# Reshaping a helical minibinder against a restriction endonuclease

The binder covered a mixed surface on its target, a restriction endonuclease from Alphaproteobacteria: a hydrophobic patch formed largely by helices, edged with charged side chains and flanked by loops. The 63-residue binder laid its second helix across the patch, with its first helix alongside.

Target sequence: MAAVRVLADHPEVDARLAEFGVTRQALLEVVRGVVAARADAIADDPASAEGLLAYIYGTRYVRQLFRAIGWVNYRENNVESVKHPDSPLKVVYQSVDHAADKLHRPQAVSGKGSGADRIIAVGQTGLFPEEEMSAARDQGLAELRTGVWFFCVSVQGDEIRAELSLPSGISGGNFEGFIERIFILGGGEWPADAILDSDRPDGIEFEPAVLRR

Starting binder: NPPTKAQKVAVIRQNIAELEQEMQALDDSGDQSAAARGRYHSDAEQAQIFRVLLRIVEAQPPN

Predicted complex (target, then binder):
Amino acid sequence: MAAVRVLADHPEVDARLAEFGVTRQALLEVVRGVVAARADAIADDPASAEGLLAYIYGTRYVRQLFRAIGWVNYRENNVESVKHPDSPLKVVYQSVDHAADKLHRPQAVSGKGSGADRIIAVGQTGLFPEEEMSAARDQGLAELRTGVWFFCVSVQGDEIRAELSLPSGISGGNFEGFIERIFILGGGEWPADAILDSDRPDGIEFEPAVLRR
Amino acid sequence: NPPTKAQKVAVIRQNIAELEQEMQALDDSGDQSAAARGRYHSDAEQAQIFRVLLRIVEAQPPN
């Protein structure tokens, strides 16, 4: 099992996000939009309203953020994303159970699918040497996942968390592992006070008073 | 007899076709649930693995 690269320190996070052309603060504005969208659910809505509103507006706000810097809306295989115009990079919004925790691999909040695994079945036939099957699996997953990142947001009462992460595998709606995880909003940092110490924004907010809450 | 390159290719292509048919059926259903999206992603991952396997097998000498 390959080691997961986790970026949680603000200077490392800021430097990494600059490669996408965005800031941690801009991603926190997306999170604020998602939280507000979930709050629009009312008793007359279907029971799934909070999750659906999060998906719709999370997708919209991620797209709006990246379109403002030249990315384009993209849809392939029924997946709604925003794509960098000159590279395979894509970002997809995803609500998860618990984000931005080194001890927890985030999972989609819905139940898992249970489809048959054709790769396992074909491997059991003995038609293909194990080396071919293993190479095809490793290379195929690497090719498929190159450039597809998930902006994962979790809402658990008043605790809001977020990460921008590159999975190593997705099966049945579950992330099977990650190549890289960029922590955007960890425990205790909401409401969106990105400044824990030395990584201050432009200094126009009253962040110390918020942090003390 | 050991399996021929053509037999291997046929098995791979059949699995790709069935995965693509299932993906098309999920698209046609309009189901946007996390379960349907997860199934679609799993089908797409498997199809990509089979495409790479096809590439590996096709690069081998004929038999």

Nothing was measured in a laboratory; all structures and effects on binding were computed predictions. Each variant was made from the template, meaning the best design up to that point, and its substitutions were carried forward only if it became the new template.

## The first helix and the surface around target Arg118

V11L lengthened a valine on the binder's first helix that rested against target Leu127. The substitution was predicted to be harmless but brought no gain, and the template stayed as it was. Leu11 touched target Phe128 instead, so it may simply have traded one hydrophobic contact for a comparable one.

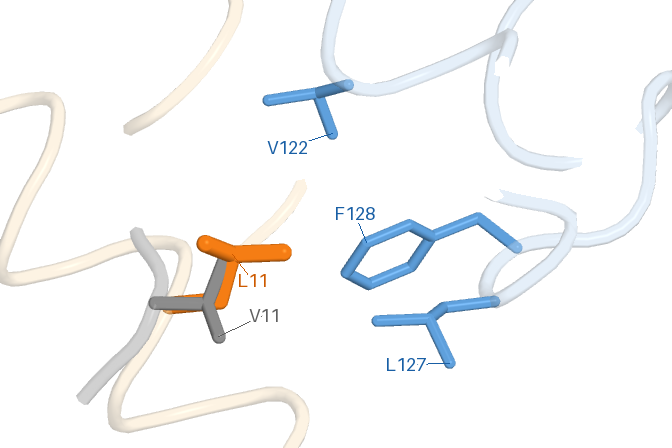
V11L beside target Val122, Leu127 and Phe128, with the old side chain in gray, the new one in orange and target residues in blue. In every panel, a dashed line is a polar contact in that particular model; the text counts only contacts that most of the models share.

N15E+R39E altered both helices. Binder Asn15 had formed a hydrogen bond with target Arg118, while Arg39 only grazed target Gly115. The variant was predicted to bind better and became the template. Glu15 made a salt bridge with Arg118 and lay against target Val122, whereas Glu39 found no lasting partner. Pairing an acid with the arginine was the likeliest source of the gain, although neither substitution was tried alone.

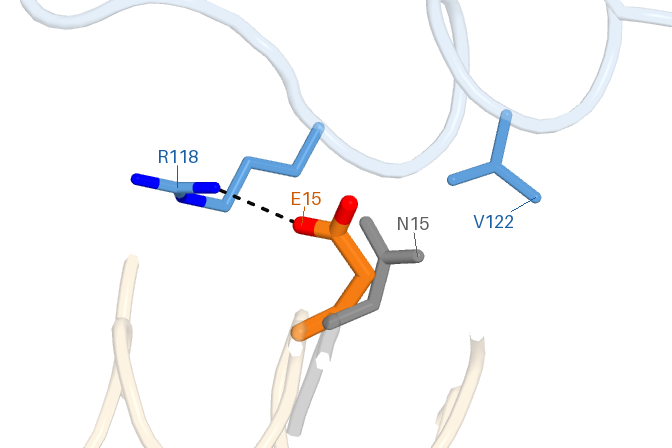
N15E with target Arg118 and Val122.

In R37K+F50W, binder Arg37 had leaned on target Tyr55 and hydrogen-bonded to it, and Phe50 had nestled against target Arg118, Ile119 and Val122. The result was a large predicted loss, and the pair was discarded. The binder could not be placed reliably, leaving no new contacts to interpret. Tryptophan may have been too bulky for the site, or lysine a poor replacement for arginine's flat, hydrogen-bonding tip.

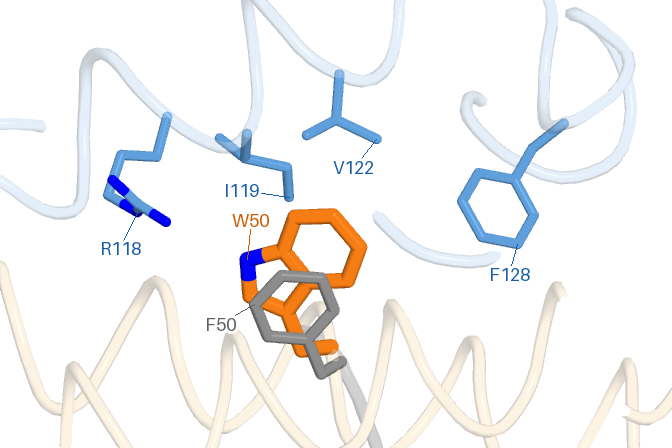
F50W with target Arg118, Ile119, Val122 and Phe128.

K8V+E18K+R55M replaced three charged binder residues. Lys8 had touched target Phe128, while Glu18 and Arg55 had formed salt bridges with target Arg118 and Glu143, respectively. Together the substitutions were predicted to destabilize the complex severely, and none was kept. No trustworthy arrangement emerged, but neither salt bridge was chemically possible any longer, a plausible reason for the loss.

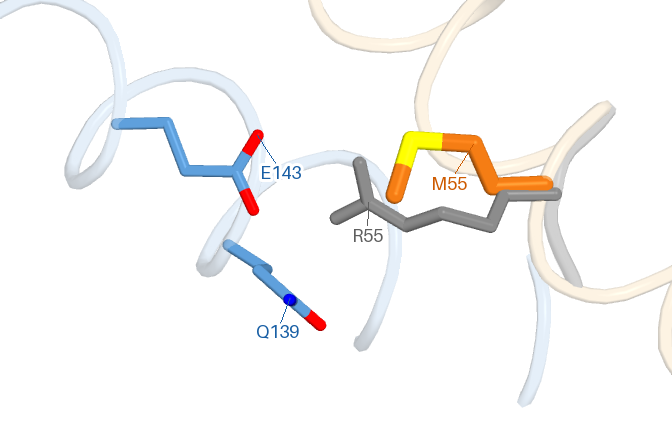
R55M near target Gln139 and Glu143, with the variant superimposed on the template's pose.

E15K reversed the charge of the binder glutamate that paired with target Arg118 and touched Val122. This variant was predicted to bind worse, so Glu15 stayed. Lysine still reached both target residues, but without the salt bridge, and farther away binder Glu45 lost its bridge to target Arg145. Because the substitution came alone, it gave cleaner support to the inference that position 15 preferred a charge complementary to Arg118.

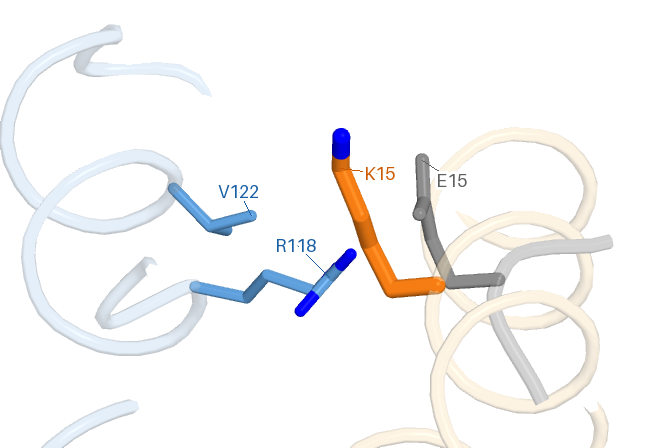
E15K beside target Arg118 and Val122.

## The target's loops and the start of the second helix

Y40N exchanged a binder ring that lay against target Asn78 for a small amide. It was predicted to be helpful and entered the template. Asn40 hydrogen-bonded to the backbone of Asn78. Binder Met23 also gained contacts with target Asn77 and Asn78, and Ala35 with target Tyr55, though some packing elsewhere was lost. An exposed loop offers backbone groups to polar partners, and the shorter side chain probably let the binder settle against this one.

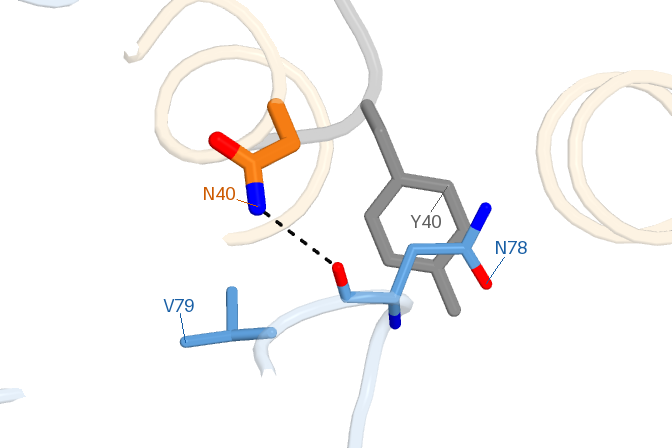
Y40N with target Asn78 and Val79, the previous binder overlaid on the new pose.

K8R+Q32E changed binder Lys8, which now touched target Phe128 and paired with Glu132, and Gln32, a loop residue resting on target Tyr55. The combination was predicted to be harmful and was dropped. Arg8 preserved the lysine's contacts and added a hydrogen bond to the backbone of target Leu127, but Glu32 hardly reached Tyr55. Hydrogen bonds elsewhere also rearranged. The weakened tyrosine contact was a reasonable suspect, though not an isolated one.

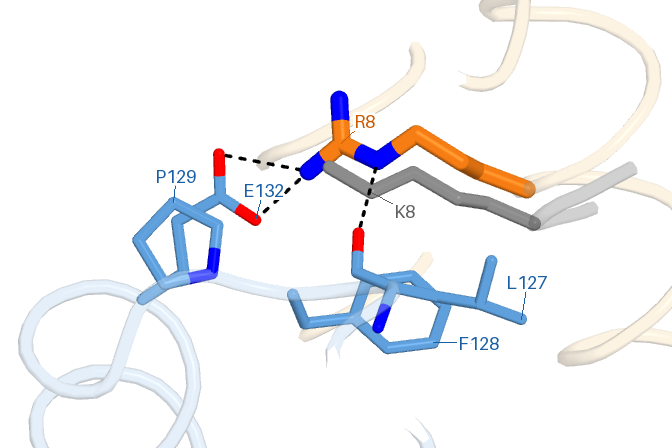
K8R with target Leu127, Phe128, Pro129 and Glu132.

Q32E+S42R+A44L altered the same glutamine beside target Tyr55, together with binder Ser42, which hydrogen-bonded to the backbone of target Gly115, and Ala44, which touched target Asn77. The variant was predicted to bind far worse and was set aside. The binder shifted: Arg42 paired with target Asp117, Leu44 met target Ser168 and Gly169, and Glu32 had no consistent contact. Binder Asp27 lost its salt bridge to target Arg75, and Met23 its hydrogen bond to target Asn78. The new contacts apparently could not repay those given up.

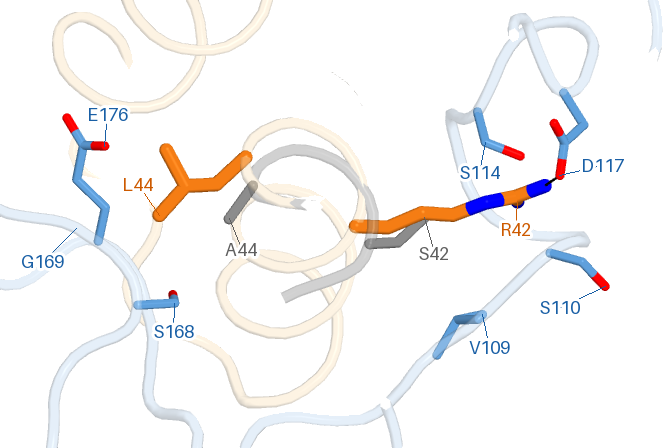
S42R and A44L near target Asp117, Ser168 and Gly169, the previous binder overlaid on the new pose.

Q32E+S42R again replaced the binder's partners for target Tyr55 and Gly115, this time leaving Ala44 in place. A predicted loss followed, smaller than with all three substitutions, and the template was unchanged. Arg42 again bridged to target Asp117, but packing around Tyr55 thinned and binder Asn40 lost its hydrogen bond to the backbone of target Asn78. A new salt bridge thus did not guarantee a better design. The comparison also suggested that Leu44 had added to the damage in this setting.

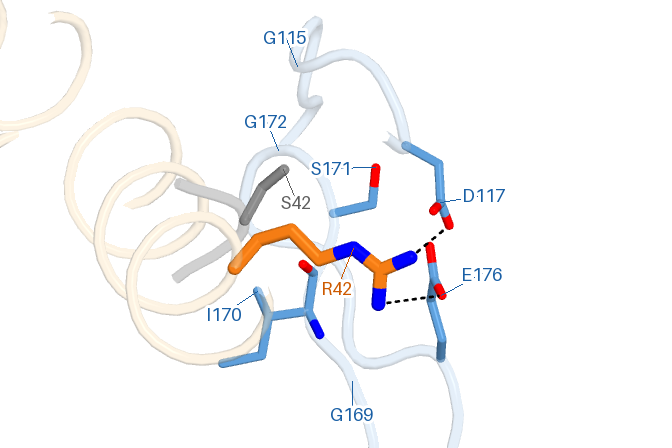
S42R with target Gly115, Asp117 and neighboring residues.

L19R+A44L changed binder Leu19, which lay along target Arg118, and Ala44, next to target Asn77. The pair was predicted to stabilize the complex, and both were carried forward. Leu44 kept the Asn77 contact and extended to target Leu144. Arg19 stayed against Arg118 despite their like charges, while binder Lys8 and Glu18 lost their salt bridges. Added hydrophobic packing may have outweighed those costs. If so, the value of Leu44 depended on context, since it had faced different residues in the earlier, shifted complex.

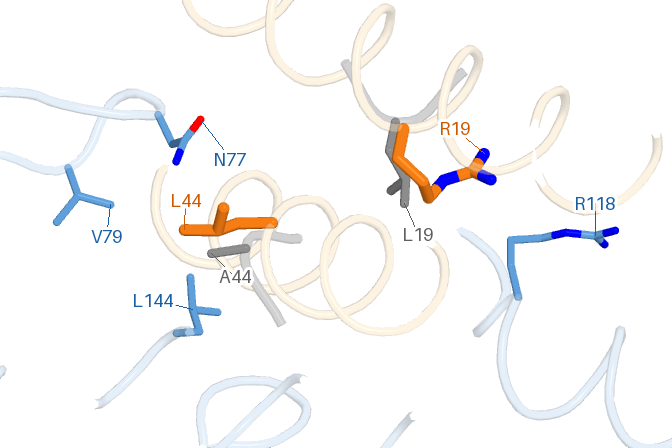
A44L and L19R with target Asn77, Val79, Arg118 and Leu144.

L44V+F50V shrank two binder side chains: Leu44, spanning target Asn77 and Leu144, and Phe50, covering target Arg118, Ile119 and Val122. This was predicted to be very harmful, and the template stood. The binder moved, leaving Val44 on target Val79 and Val50 touching only Arg118. Short, branched valines probably could not fill the same space, though the blame could not be divided between them.

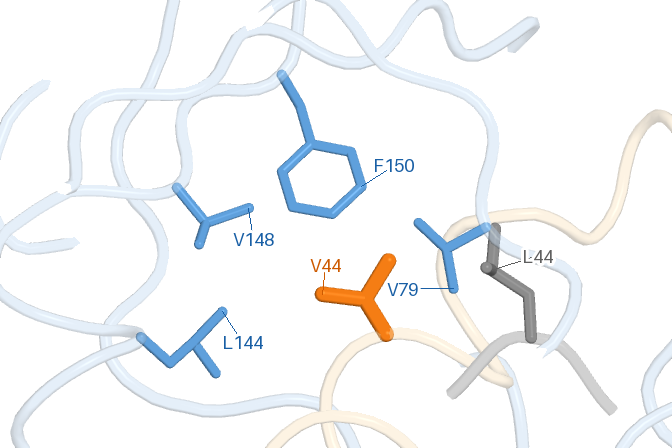
L44V with target Val79, Leu144, Val148 and Phe150, the previous binder overlaid on the new pose.

Before D27Y+A34L, binder Asp27 had paired with target Arg75 and touched Asn78, while Ala34 sat against target Ser110. The predicted loss was large, and neither substitution was retained. Tyr27 kept the Asn78 contact without the salt bridge. Leu34 lay on target Val109 and made a backbone-to-backbone hydrogen bond with Gly111. Losing the charge pair may have mattered more than anything the larger residues added.

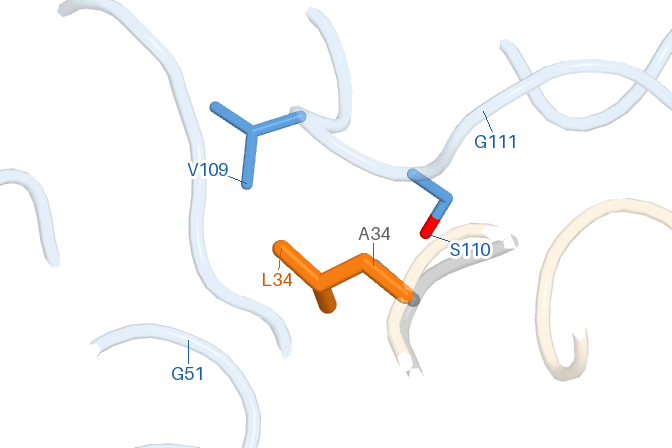
A34L with target Gly51, Val109, Ser110 and Gly111.

N40H+Q48M replaced two binder amides. Asn40 had by now formed hydrogen bonds with target Asn78 and the backbone of Asn77, while Gln48 bonded to target Glu143 and touched Gly140 and Leu144. The variant was predicted to bind much worse and was rejected. His40 and Met48 retained the packing but none of those hydrogen bonds, which suggested that contact alone was not enough at one or both sites.

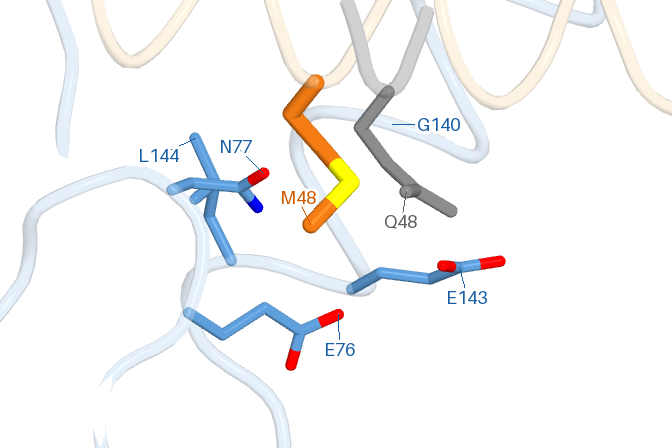
Q48M near target Asn77, Gly140, Glu143 and Leu144.

## The hydrophobic patch and its rim at target Glu132

N1S+K8R+H41N changed binder Asn1, which had no regular partner, Lys8, which rested on target Phe128, and His41, which touched target Ile170. A predicted gain made this variant the template. Arg8 lay against target Leu127 and Phe128 and restored the salt bridge to Glu132, while Ser1 remained free and Asn41 only brushed target Val79. Arginine's longer reach offered the most visible explanation. However, K8R had also appeared in a predicted loss alongside Q32E, and its own contribution was never isolated.

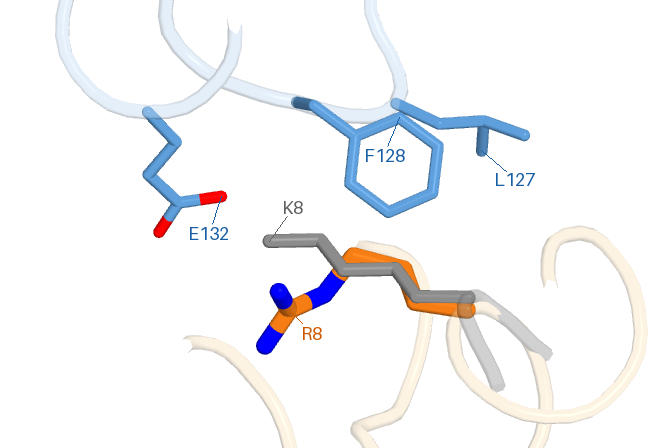
K8R beside target Leu127, Phe128 and Glu132.

I49D+F50Q put polar groups in place of binder Ile49, which sat among target Ile119, Ala136, Arg137 and Leu141, and Phe50, which covered target Arg118, Ile119 and Val122. The substitutions were predicted to destabilize the complex greatly and were discarded. No dependable binding geometry was found. Burying polar groups, especially a charged aspartate, strips them of water, and this largely nonpolar patch probably offered little in return.

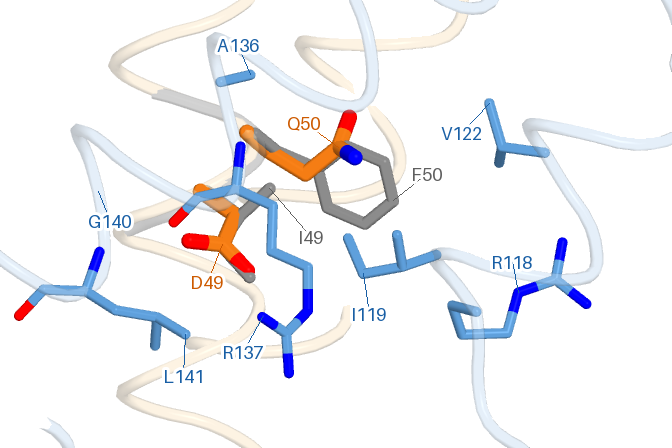
I49D and F50Q near target Ile119, Val122, Ala136 and Leu141, with the variant superimposed on the template's pose.

R19K+E45D+I49L kept each residue's chemical class. Binder Arg19 had been close to target Arg118, and Ile49 had occupied the patch just described. Glu45 had touched target Leu141, Leu144 and Ser171 while hydrogen-bonding to the backbone of Gly172. The variant was predicted to bind worse and was not adopted. Lys19 lay against Arg118, and Asp45 kept Ser171 and the hydrogen bond but reached neither leucine. Leu49 also missed Leu141. Side-chain length and branching therefore seemed to matter even when charge and polarity were preserved.

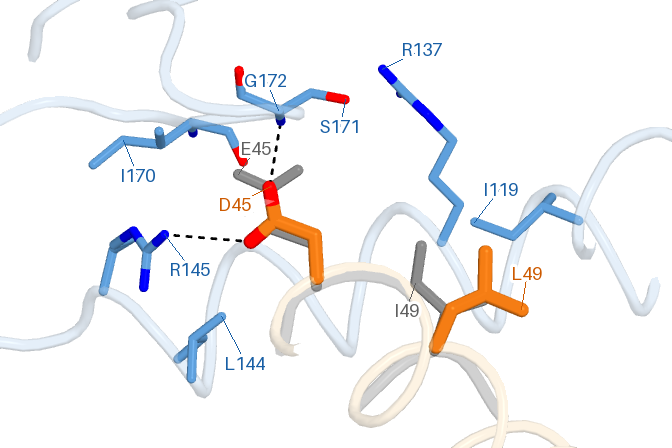
E45D and I49L near target Ile119, Arg137, Leu144, Ser171 and Gly172.

Q60S shortened a glutamine in the binder's tail that hydrogen-bonded to target Glu132. The change was predicted to be neutral, and the template kept Gln60. Ser60 scarcely reached the glutamate, so that peripheral hydrogen bond had probably contributed little.

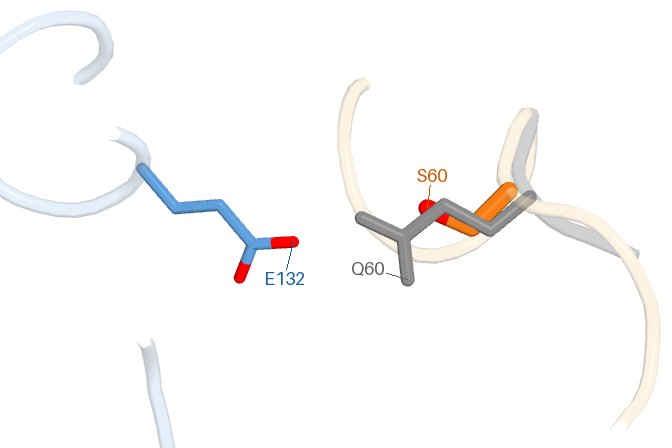
Q60S beside target Glu132.

## The interface as a whole

The best design carried N1S+K8R+N15E+L19R+R39E+Y40N+H41N+A44L. It was predicted to bind far better than the starting binder, with a confidently modelled interface. In this complex binder Glu39, initially without a partner, touched target Gly113 and hydrogen-bonded to Ser114.

Final binder: SPPTKAQRVAVIRQEIAEREQEMQALDDSGDQSAAARGENNSDLEQAQIFRVLLRIVEAQPPN

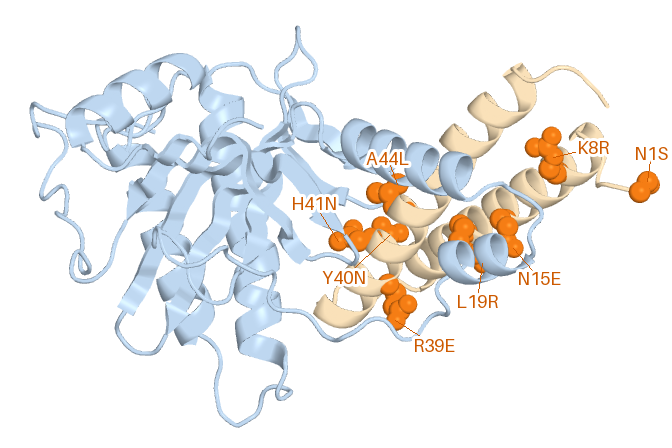
The final complex, with the target in pale blue, the binder in pale orange and side chains that differ from the start as orange spheres.

The predictions favored a well-filled hydrophobic center on the binder's second helix: Ile49 and Phe50 over target Ile119, Val122 and Leu141, Leu44 reaching target Leu144, and Glu45 long enough to touch both leucines. Binder Val52, Leu53, Ile56 and Val57 extended that surface but were never varied.

Around the center, they favored matched polar partners. The clearest cases were a small amide at binder position 40 for the target's Asn77–Asn78 loop and an acid at position 15 facing target Arg118. Combined substitutions gave less direct support to binder Arg8 opposite target Glu132, Asp27 opposite target Arg75, and Gln48 and Arg55 opposite target Glu143. Binder positions 11 and 60 tolerated the changes tried.

The predictions argued against lysine at binder position 15, and against combinations that resized Phe50, made the center polar, removed the rim's polar pairs at Arg75 or Glu143 of the target, or loosened the packing on target Tyr55 while adding a contact elsewhere.